Researcher: The target is the Gene 61 protein of a Mycobacterium phage: MRRVLITGSRVWKDRTTVWDALADELHRSPYGLVVVHGGARGADDIADRWAWGMRQEGFNVTPELHRADWEWHGKKAGVLRNIEMVRAGADVCLAFPLGRSVGTRHCMREAQKAGIPVINFGDKP

The starting minibinder is: MTPEEQARLSPEDLERYLILRDIYRKRVRLAAHIGRYPPEEAEGIRRDYEQARREYVAFLEAH

Co-folded model of the target and the binder:
């Protein structure tokens, strides 16, 4: 199973860019695809809905959700969730930052430190 | 298949591999956008994708 880590802006709206990126990974995944994401709005939500829609149509695609625990961890929840996702492992990170996108860029840096290739489909730093 | 694996294929098997890979890639592109199609077209897209995937995987497992 190929594992794809999604990170991106909570205001990302361009579904086609996310879908095209996921299509390329589906091509590389004849034995199945896991879509790893943090459950946020924007890019995460687009990827999650895509994964569930594909799964409902009978494709071997599985969403894997890692929610931040804002109630328990407060301000640190997003950072801890990003670290958790990277530690769970991924074959590639697909990133969709807009503007500063501090949380997205943090996830990108964590993926890079872990040796996970990062493909940036959004704004450059 | 890696370039090393491809290099071990006979010319006939290499041609077969490239054809299967190309068909599978094209079917994946359509399938990834399946929600854009009406149900009757979506059914054909899913069927064609699964056929291409099975043939591609069968080739990979045989070689």
């Amino acid at each position: 199973m190929r594992r794809v880590l999604i990170t991106g802006s909570r205001v990302w709206k361009d579904r086609t860019t996310v879908w095209d990126a996921l299509a390329d990974e589906l091509h590389r995944s004849p034995y199945g695809l896991v879509v790893v994401h943090g459950g946020a709005r924007g890019a995460d939500d687009i990827a999650d809905r895509w994964a569930w829609g594909m799964r409902q149509e009978g494709f071997n695609v599985t969403p894997e959700l890692h929610r931040a625990d804002w109630e328990w961890h407060g301000k640190k929840a997003g950072v801890l969730r990003n670290i958790e996702m990277v530690r769970a492992g991924a074959d590639v990170c697909l990133a969709f930052p807009l503007g500063r996108s501090v949380g997205t860029r943090h996830c990108m840096r964590e993926a890079q430190k872990a040796g996970i290739p990062v493909i940036n489909f959004g704004d450059k730093p | 298949m890696t370039p090393e694996e491809q290099a071990r294929l006979s010319p006939e098997d290499l041609e077969r591999y490239l054809i299967l890979r190309d068909i599978y890639r094209k079917r994946v592109r359509l399938a990834a956008h399946i929600g854009r199609y009406p149900p009757e077209e979506a059914e054909g897209i899913r069927r064609d994708y699964e056929q291409a995937r099975r043939e591609y995987v069968a080739f990979l497992e045989a070689h």

Modeller: All structures and outcomes here come from computation, not experiment.

Researcher: The first step is R46E+Y49F. Both original residues, on binder helix 3, rest against target F59. What happens to affinity?

Modeller: Predicted affinity falls, so the starting design remains the incumbent. No reliable pose emerges, and neither mutation can be blamed alone.

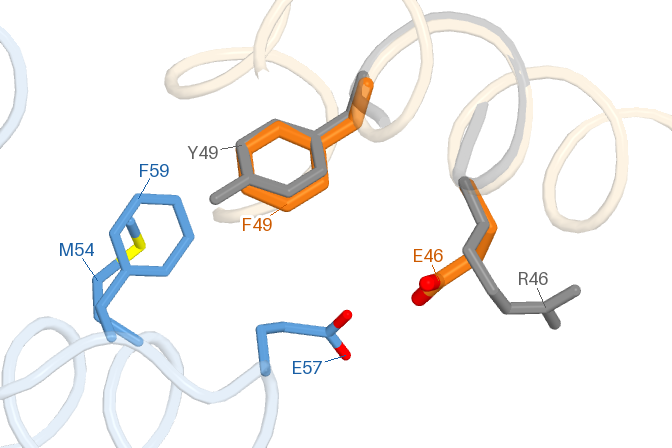
R46E+Y49F near target M54, E57 and F59, with the old binder overlaid on the new pose, old side chains gray, new ones orange and target residues blue. Only one of the repeated predictions is pictured each time, with dashes for its possible hydrogen bonds; the text goes by what most predictions agree on, which may be fewer bonds.

Researcher: Binder A32, on helix 2, touches target A23 and makes a backbone hydrogen bond with target W50. If A32F were built, would it beat the incumbent?

Modeller: Probably not; it is predicted to fall short. Its placement is uncertain, but a phenyl ring may not fit where a methyl group sat.

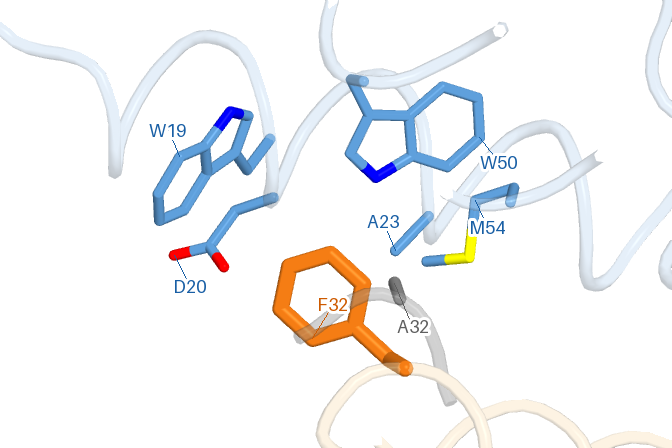
A32F among target W19, D20, A23, W50 and M54.

Researcher: Binder V28 lies against target L26 and H27, while binder R8 and E43 have no stable partners on the target. Quick check on R8K+V28I+E43R: gain, loss, or wash?

Modeller: A predicted loss, with no dependable pose. Isoleucine might crowd the contact, though the other mutations could also matter.

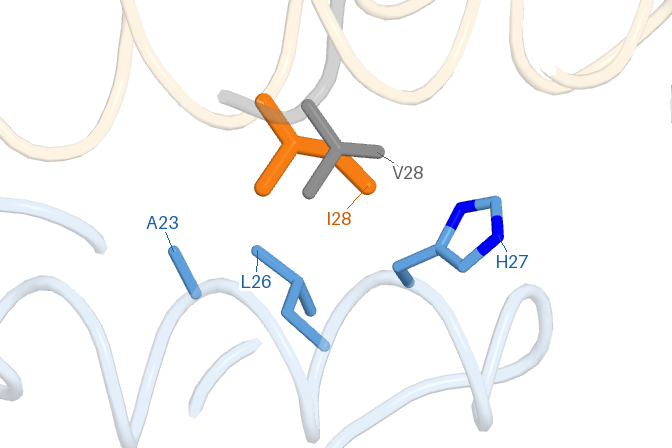
V28I beside target A23, L26 and H27.

Researcher: A32R replaces the alanine next to target A23 and W50. Is it worth pursuing?

Modeller: No, it is expected to bind worse. The new contacts are unresolved, but arginine, however flexible, may bring too much bulk.

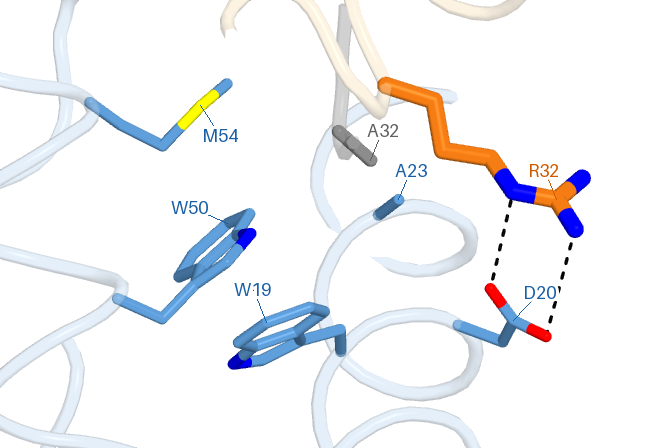
A32R among target W19, D20, A23, W50 and M54.

Researcher: R46L replaces the arginine lying on target F59. Does it retain, exceed, or fall short of the incumbent's binding?

Modeller: It falls short in the prediction, without a trustworthy pose. Hydrophobicity alone seems insufficient here; arginine's reach or positive charge may matter, with target E57 nearby.

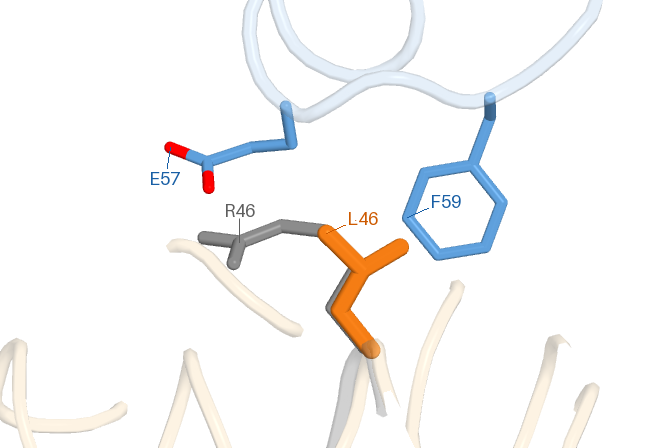
R46L beside target E57 and F59.

Researcher: What happens to affinity when A32W puts tryptophan where alanine meets target A23 and W50?

Modeller: Computed affinity falls, and the binder has no well-defined placement. Phenylalanine, arginine and tryptophan all lose despite their different chemistry, which suggests a size limit.

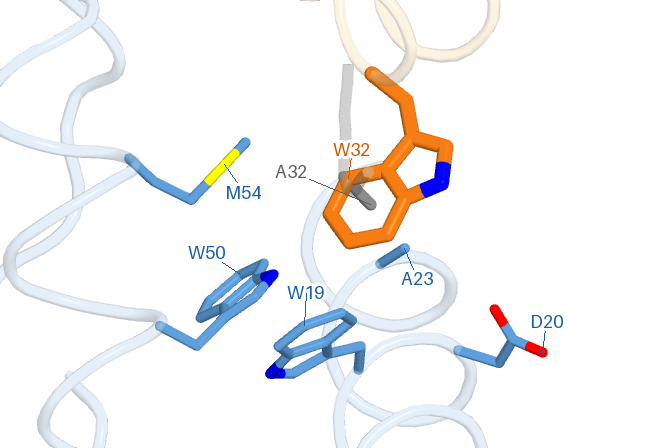
A32W among target W19, D20, A23, W50 and M54.

Researcher: Binder Y24 hydrogen-bonds to the target's L26 backbone and touches its H27 and P30. Binder H33 contacts target W19 and hydrogen-bonds to target D20. Would Y24H+H33L beat the incumbent?

Modeller: Probably not; modelled binding is weaker and the geometry uncertain. Leucine's side chain cannot hydrogen-bond, and histidine is shorter than tyrosine, so either could contribute.

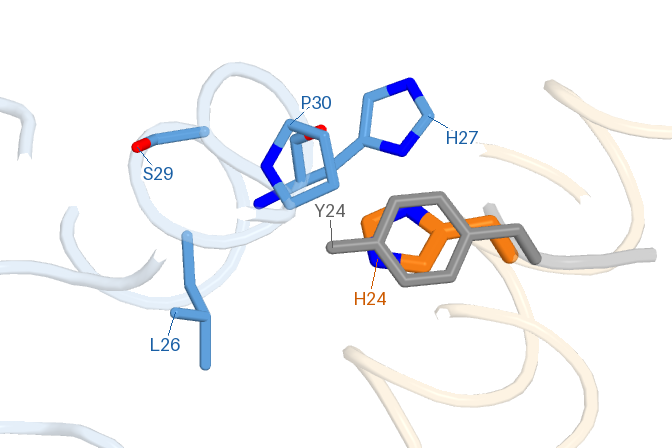
Y24H beside target L26, H27, S29 and P30.

Researcher: Binder E61, on helix 3, only grazes target Y31. Is E61M a gain, loss, or wash?

Modeller: A computed loss. There is no reliable pose, and so faint an original contact doesn't explain the result.

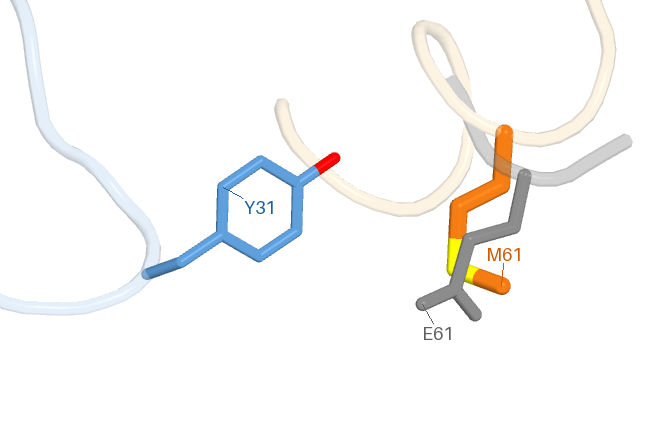
E61M beside target Y31.

Researcher: Binder I34 touches target E57 and F59, binder Y49 also meets F59, and binder R53 hydrogen-bonds to the target's P30 backbone. Is I34F+Y49W+R53P worth pursuing?

Modeller: No, it is predicted to bind worse, with unresolved contacts. Proline removes a hydrogen-bonding side chain and may distort helix 3, but the larger rings could also interfere.

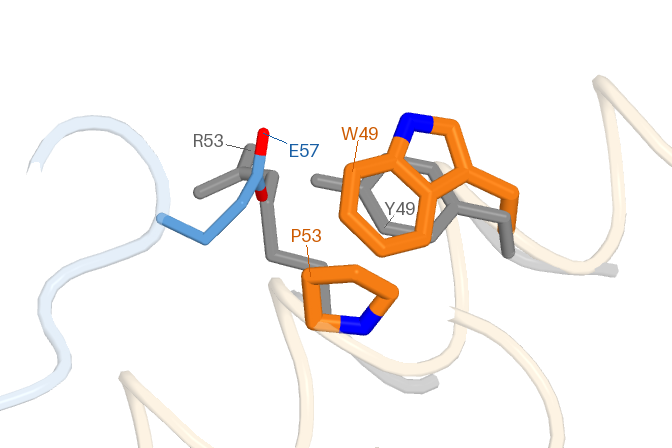
Y49W+R53P with target E57, the old binder overlaid on the new pose.

Researcher: V28Q changes the valine against target L26 and H27. Does it match, exceed, or fall short of the incumbent?

Modeller: Its predicted binding falls short. No clear pose shows why, though glutamine may be too long or too polar for this spot.

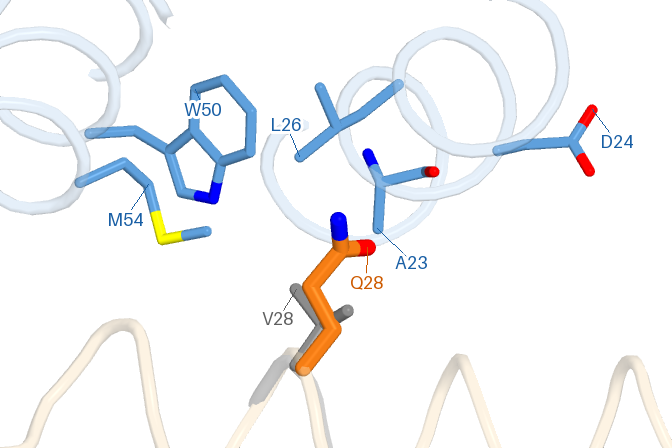
V28Q with target A23, D24, L26, W50 and M54, the old binder overlaid on the new pose.

Researcher: Binder Y24 contacts target L26, H27 and P30, while binder A31 and R46 both touch target F59. What does Y24T+A31V+R46Y do to affinity?

Modeller: Modelled affinity falls, leaving the starting design as the incumbent. The pose is doubtful, and the lost ring, added bulk or lost charge could each be responsible.

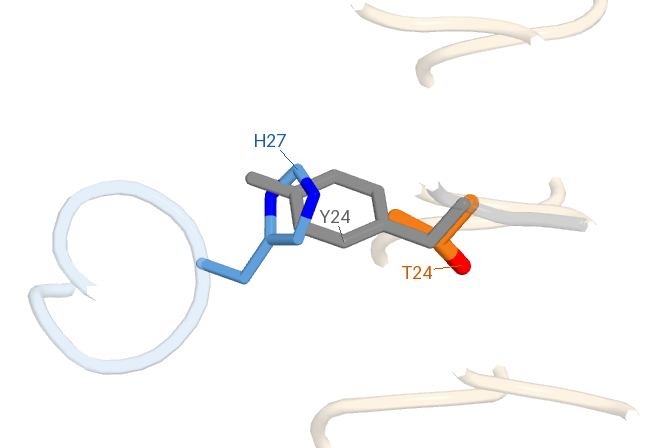
Y24T with target H27, the old binder overlaid on the new pose.

Researcher: Binder H33 sits against target W19 and hydrogen-bonds to target D20. If H33Y were built, would it beat the incumbent?

Modeller: Most likely, yes; predicted binding improves, and it becomes the incumbent. Tyrosine keeps both interactions, and binder R25 gains a backbone hydrogen bond with target H27. The larger ring may fit W19 better while its hydroxyl suits an acidic partner.

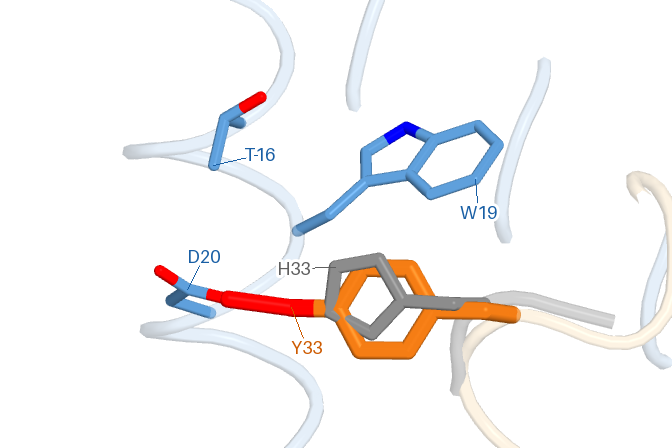
H33Y beside target T16, W19 and D20.

Researcher: In this incumbent, binder R36 on helix 2 leans on target W19, and binder R46 on target F59. Quick check on R36L+R46K: gain, loss, or wash?

Modeller: A predicted gain, and both carry forward. L36 still touches W19, while K46 contacts target E57, G58 and F59. Binder E61 gains a hydrogen bond to target Y31, and binder R25 loses its bond with target H27. Leucine plausibly suits the tryptophan ring while lysine preserves the charge near E57, but their contributions aren't separated.

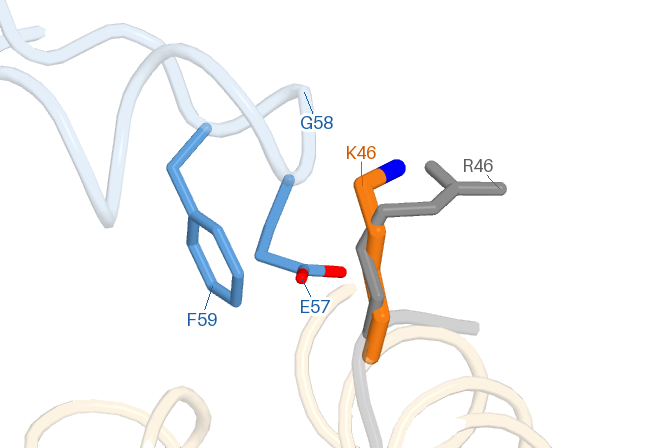
R46K beside target E57, G58 and F59.

Researcher: V28A shortens the valine that touches target L26 and H27. Is it worth pursuing?

Modeller: Yes, it is expected to bind better and becomes the incumbent. Alanine keeps both contacts, although binder E61 loses its hydrogen bond to target Y31. Since isoleucine and glutamine appear in losing variants, a smaller side chain may let helix 2 settle more comfortably.

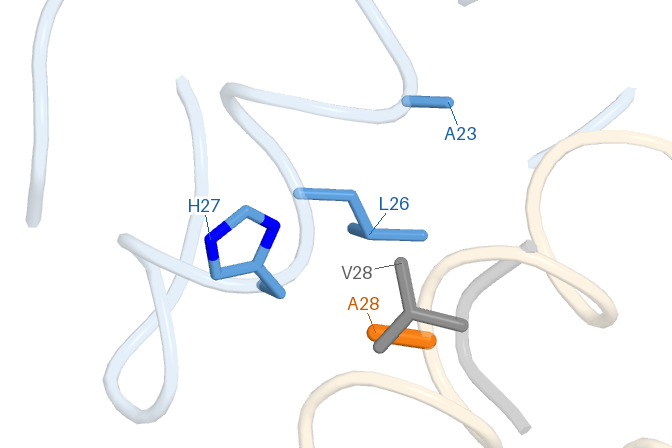
V28A beside target A23, L26 and H27.

Researcher: On binder helix 3, A42 just brushes target E57, Y49 rests on target F59, and E61 skims target Y31. Does A42K+Y49F+E61D retain, exceed, or fall short of the incumbent's binding?

Modeller: It slightly exceeds it in the prediction, so all three are kept. K42 forms a salt bridge with E57, F49 stays on F59, and D61 hydrogen-bonds to Y31. Binder K46 also gains a salt bridge to E57 while leaving target G58, and binder L60 now meets Y31. Charge pairing may help, though no mutation is isolated.

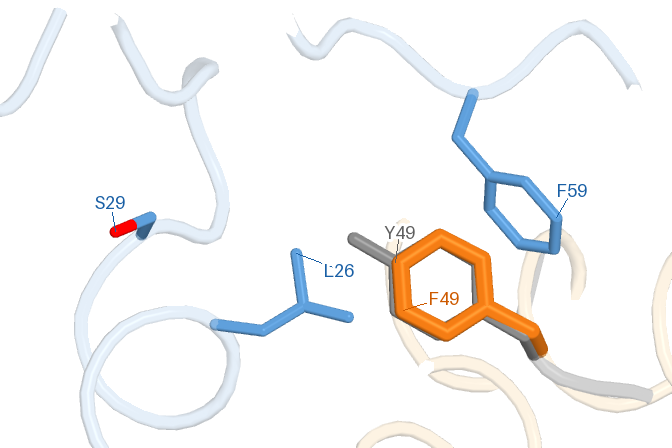
Y49F beside target L26, S29 and F59.

Researcher: Binder K46 touches target E57 and F59, with a salt bridge to E57 and a hydrogen bond to its backbone. Binder F49 also meets F59, and binder V57 contacts target P30 and Y31. What happens to affinity with K46V+F49W+V57E?

Modeller: Predicted affinity falls sharply, and the incumbent stands. No credible pose remains. Valine cannot supply lysine's salt bridge, tryptophan may crowd F59, and glutamate brings charge to a largely nonpolar contact; any of these could contribute.

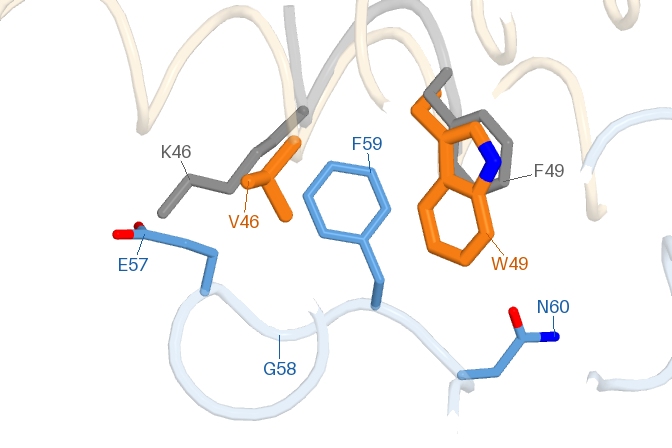
K46V+F49W beside target E57, G58, F59 and N60.

Researcher: Binder Y24 hydrogen-bonds to the target's L26 backbone and lies against its H27 and P30. Binder R27 and E43 make no lasting target contact. Would Y24F+R27P+E43A beat the incumbent?

Modeller: Most likely, yes; computed binding improves, and all three are kept. F24 loses the hydrogen bond but stays against H27 and P30, suggesting the ring matters more than the hydroxyl. Binder P27 and A43 still lack stable target partners.

Elsewhere in the binder, R21 gains a backbone hydrogen bond with target H27, R29 regains a salt bridge to target D20 that the starting design has, and F49 reaches target L26. Binder A28 leaves L26, and binder Y33 loses packing against target D20 and A23. Proline might reposition helix 2, but the contacts don't reveal which mutation helps.

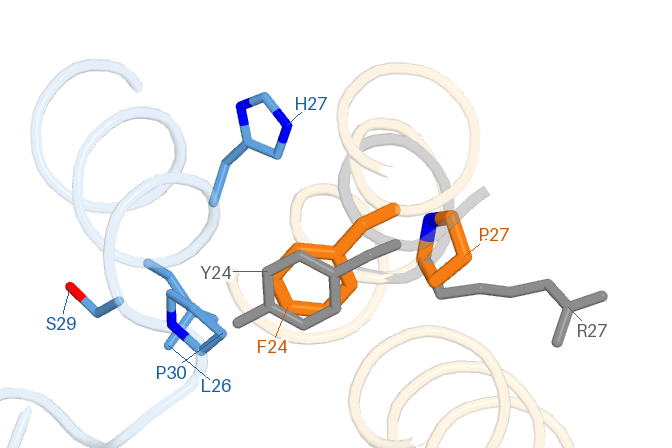
Y24F+R27P near target L26, H27, S29 and P30.

Researcher: Which design is best overall?

Modeller: The one carrying Y24F+R27P+V28A+H33Y+R36L+A42K+E43A+R46K+Y49F+E61D. It is predicted to bind far better than the start, with a confidently modelled interface. Its sequence is: MTPEEQARLSPEDLERYLILRDIFRKPARLAAYIGLYPPEEKAGIKRDFEQARREYVAFLDAH

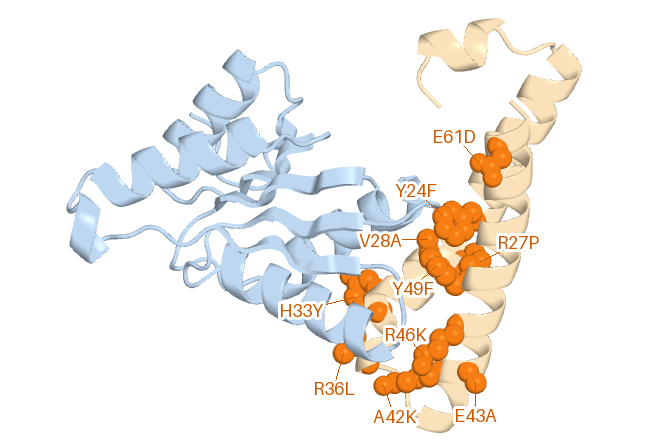
The final complex, with the target pale blue, the binder pale orange and side chains that differ from the start as orange spheres.

Researcher: What does this target want from a binder?

Modeller: On binder helix 2, the predictions favor small residues flanked by rings. Alanine suits position 28, against target H27, and position 32, against target A23 and W50. Tyrosine at 33 combines packing on target W19 with hydrogen bonding to target D20. Single mutations support those choices. Phenylalanine at 24, against target H27 and P30, and leucine at 36, against W19, are supported only in combinations.

Around target F59, the favored design gathers binder A31, I34, K46 and F49, with lysines at 42 and 46 pairing with target E57. Farther along helix 3, binder R53, Y56, V57 and L60 cover the target's P30 and Y31 loop, and binder D61 adds a hydrogen bond to Y31.

The predictions argue against bulk at binder position 32, glutamine at 28, methionine at 61, and losing the positive charge at 46. Tryptophan at 49, proline at 53 and glutamate at 57 also deserve caution, although each appears only alongside other mutations.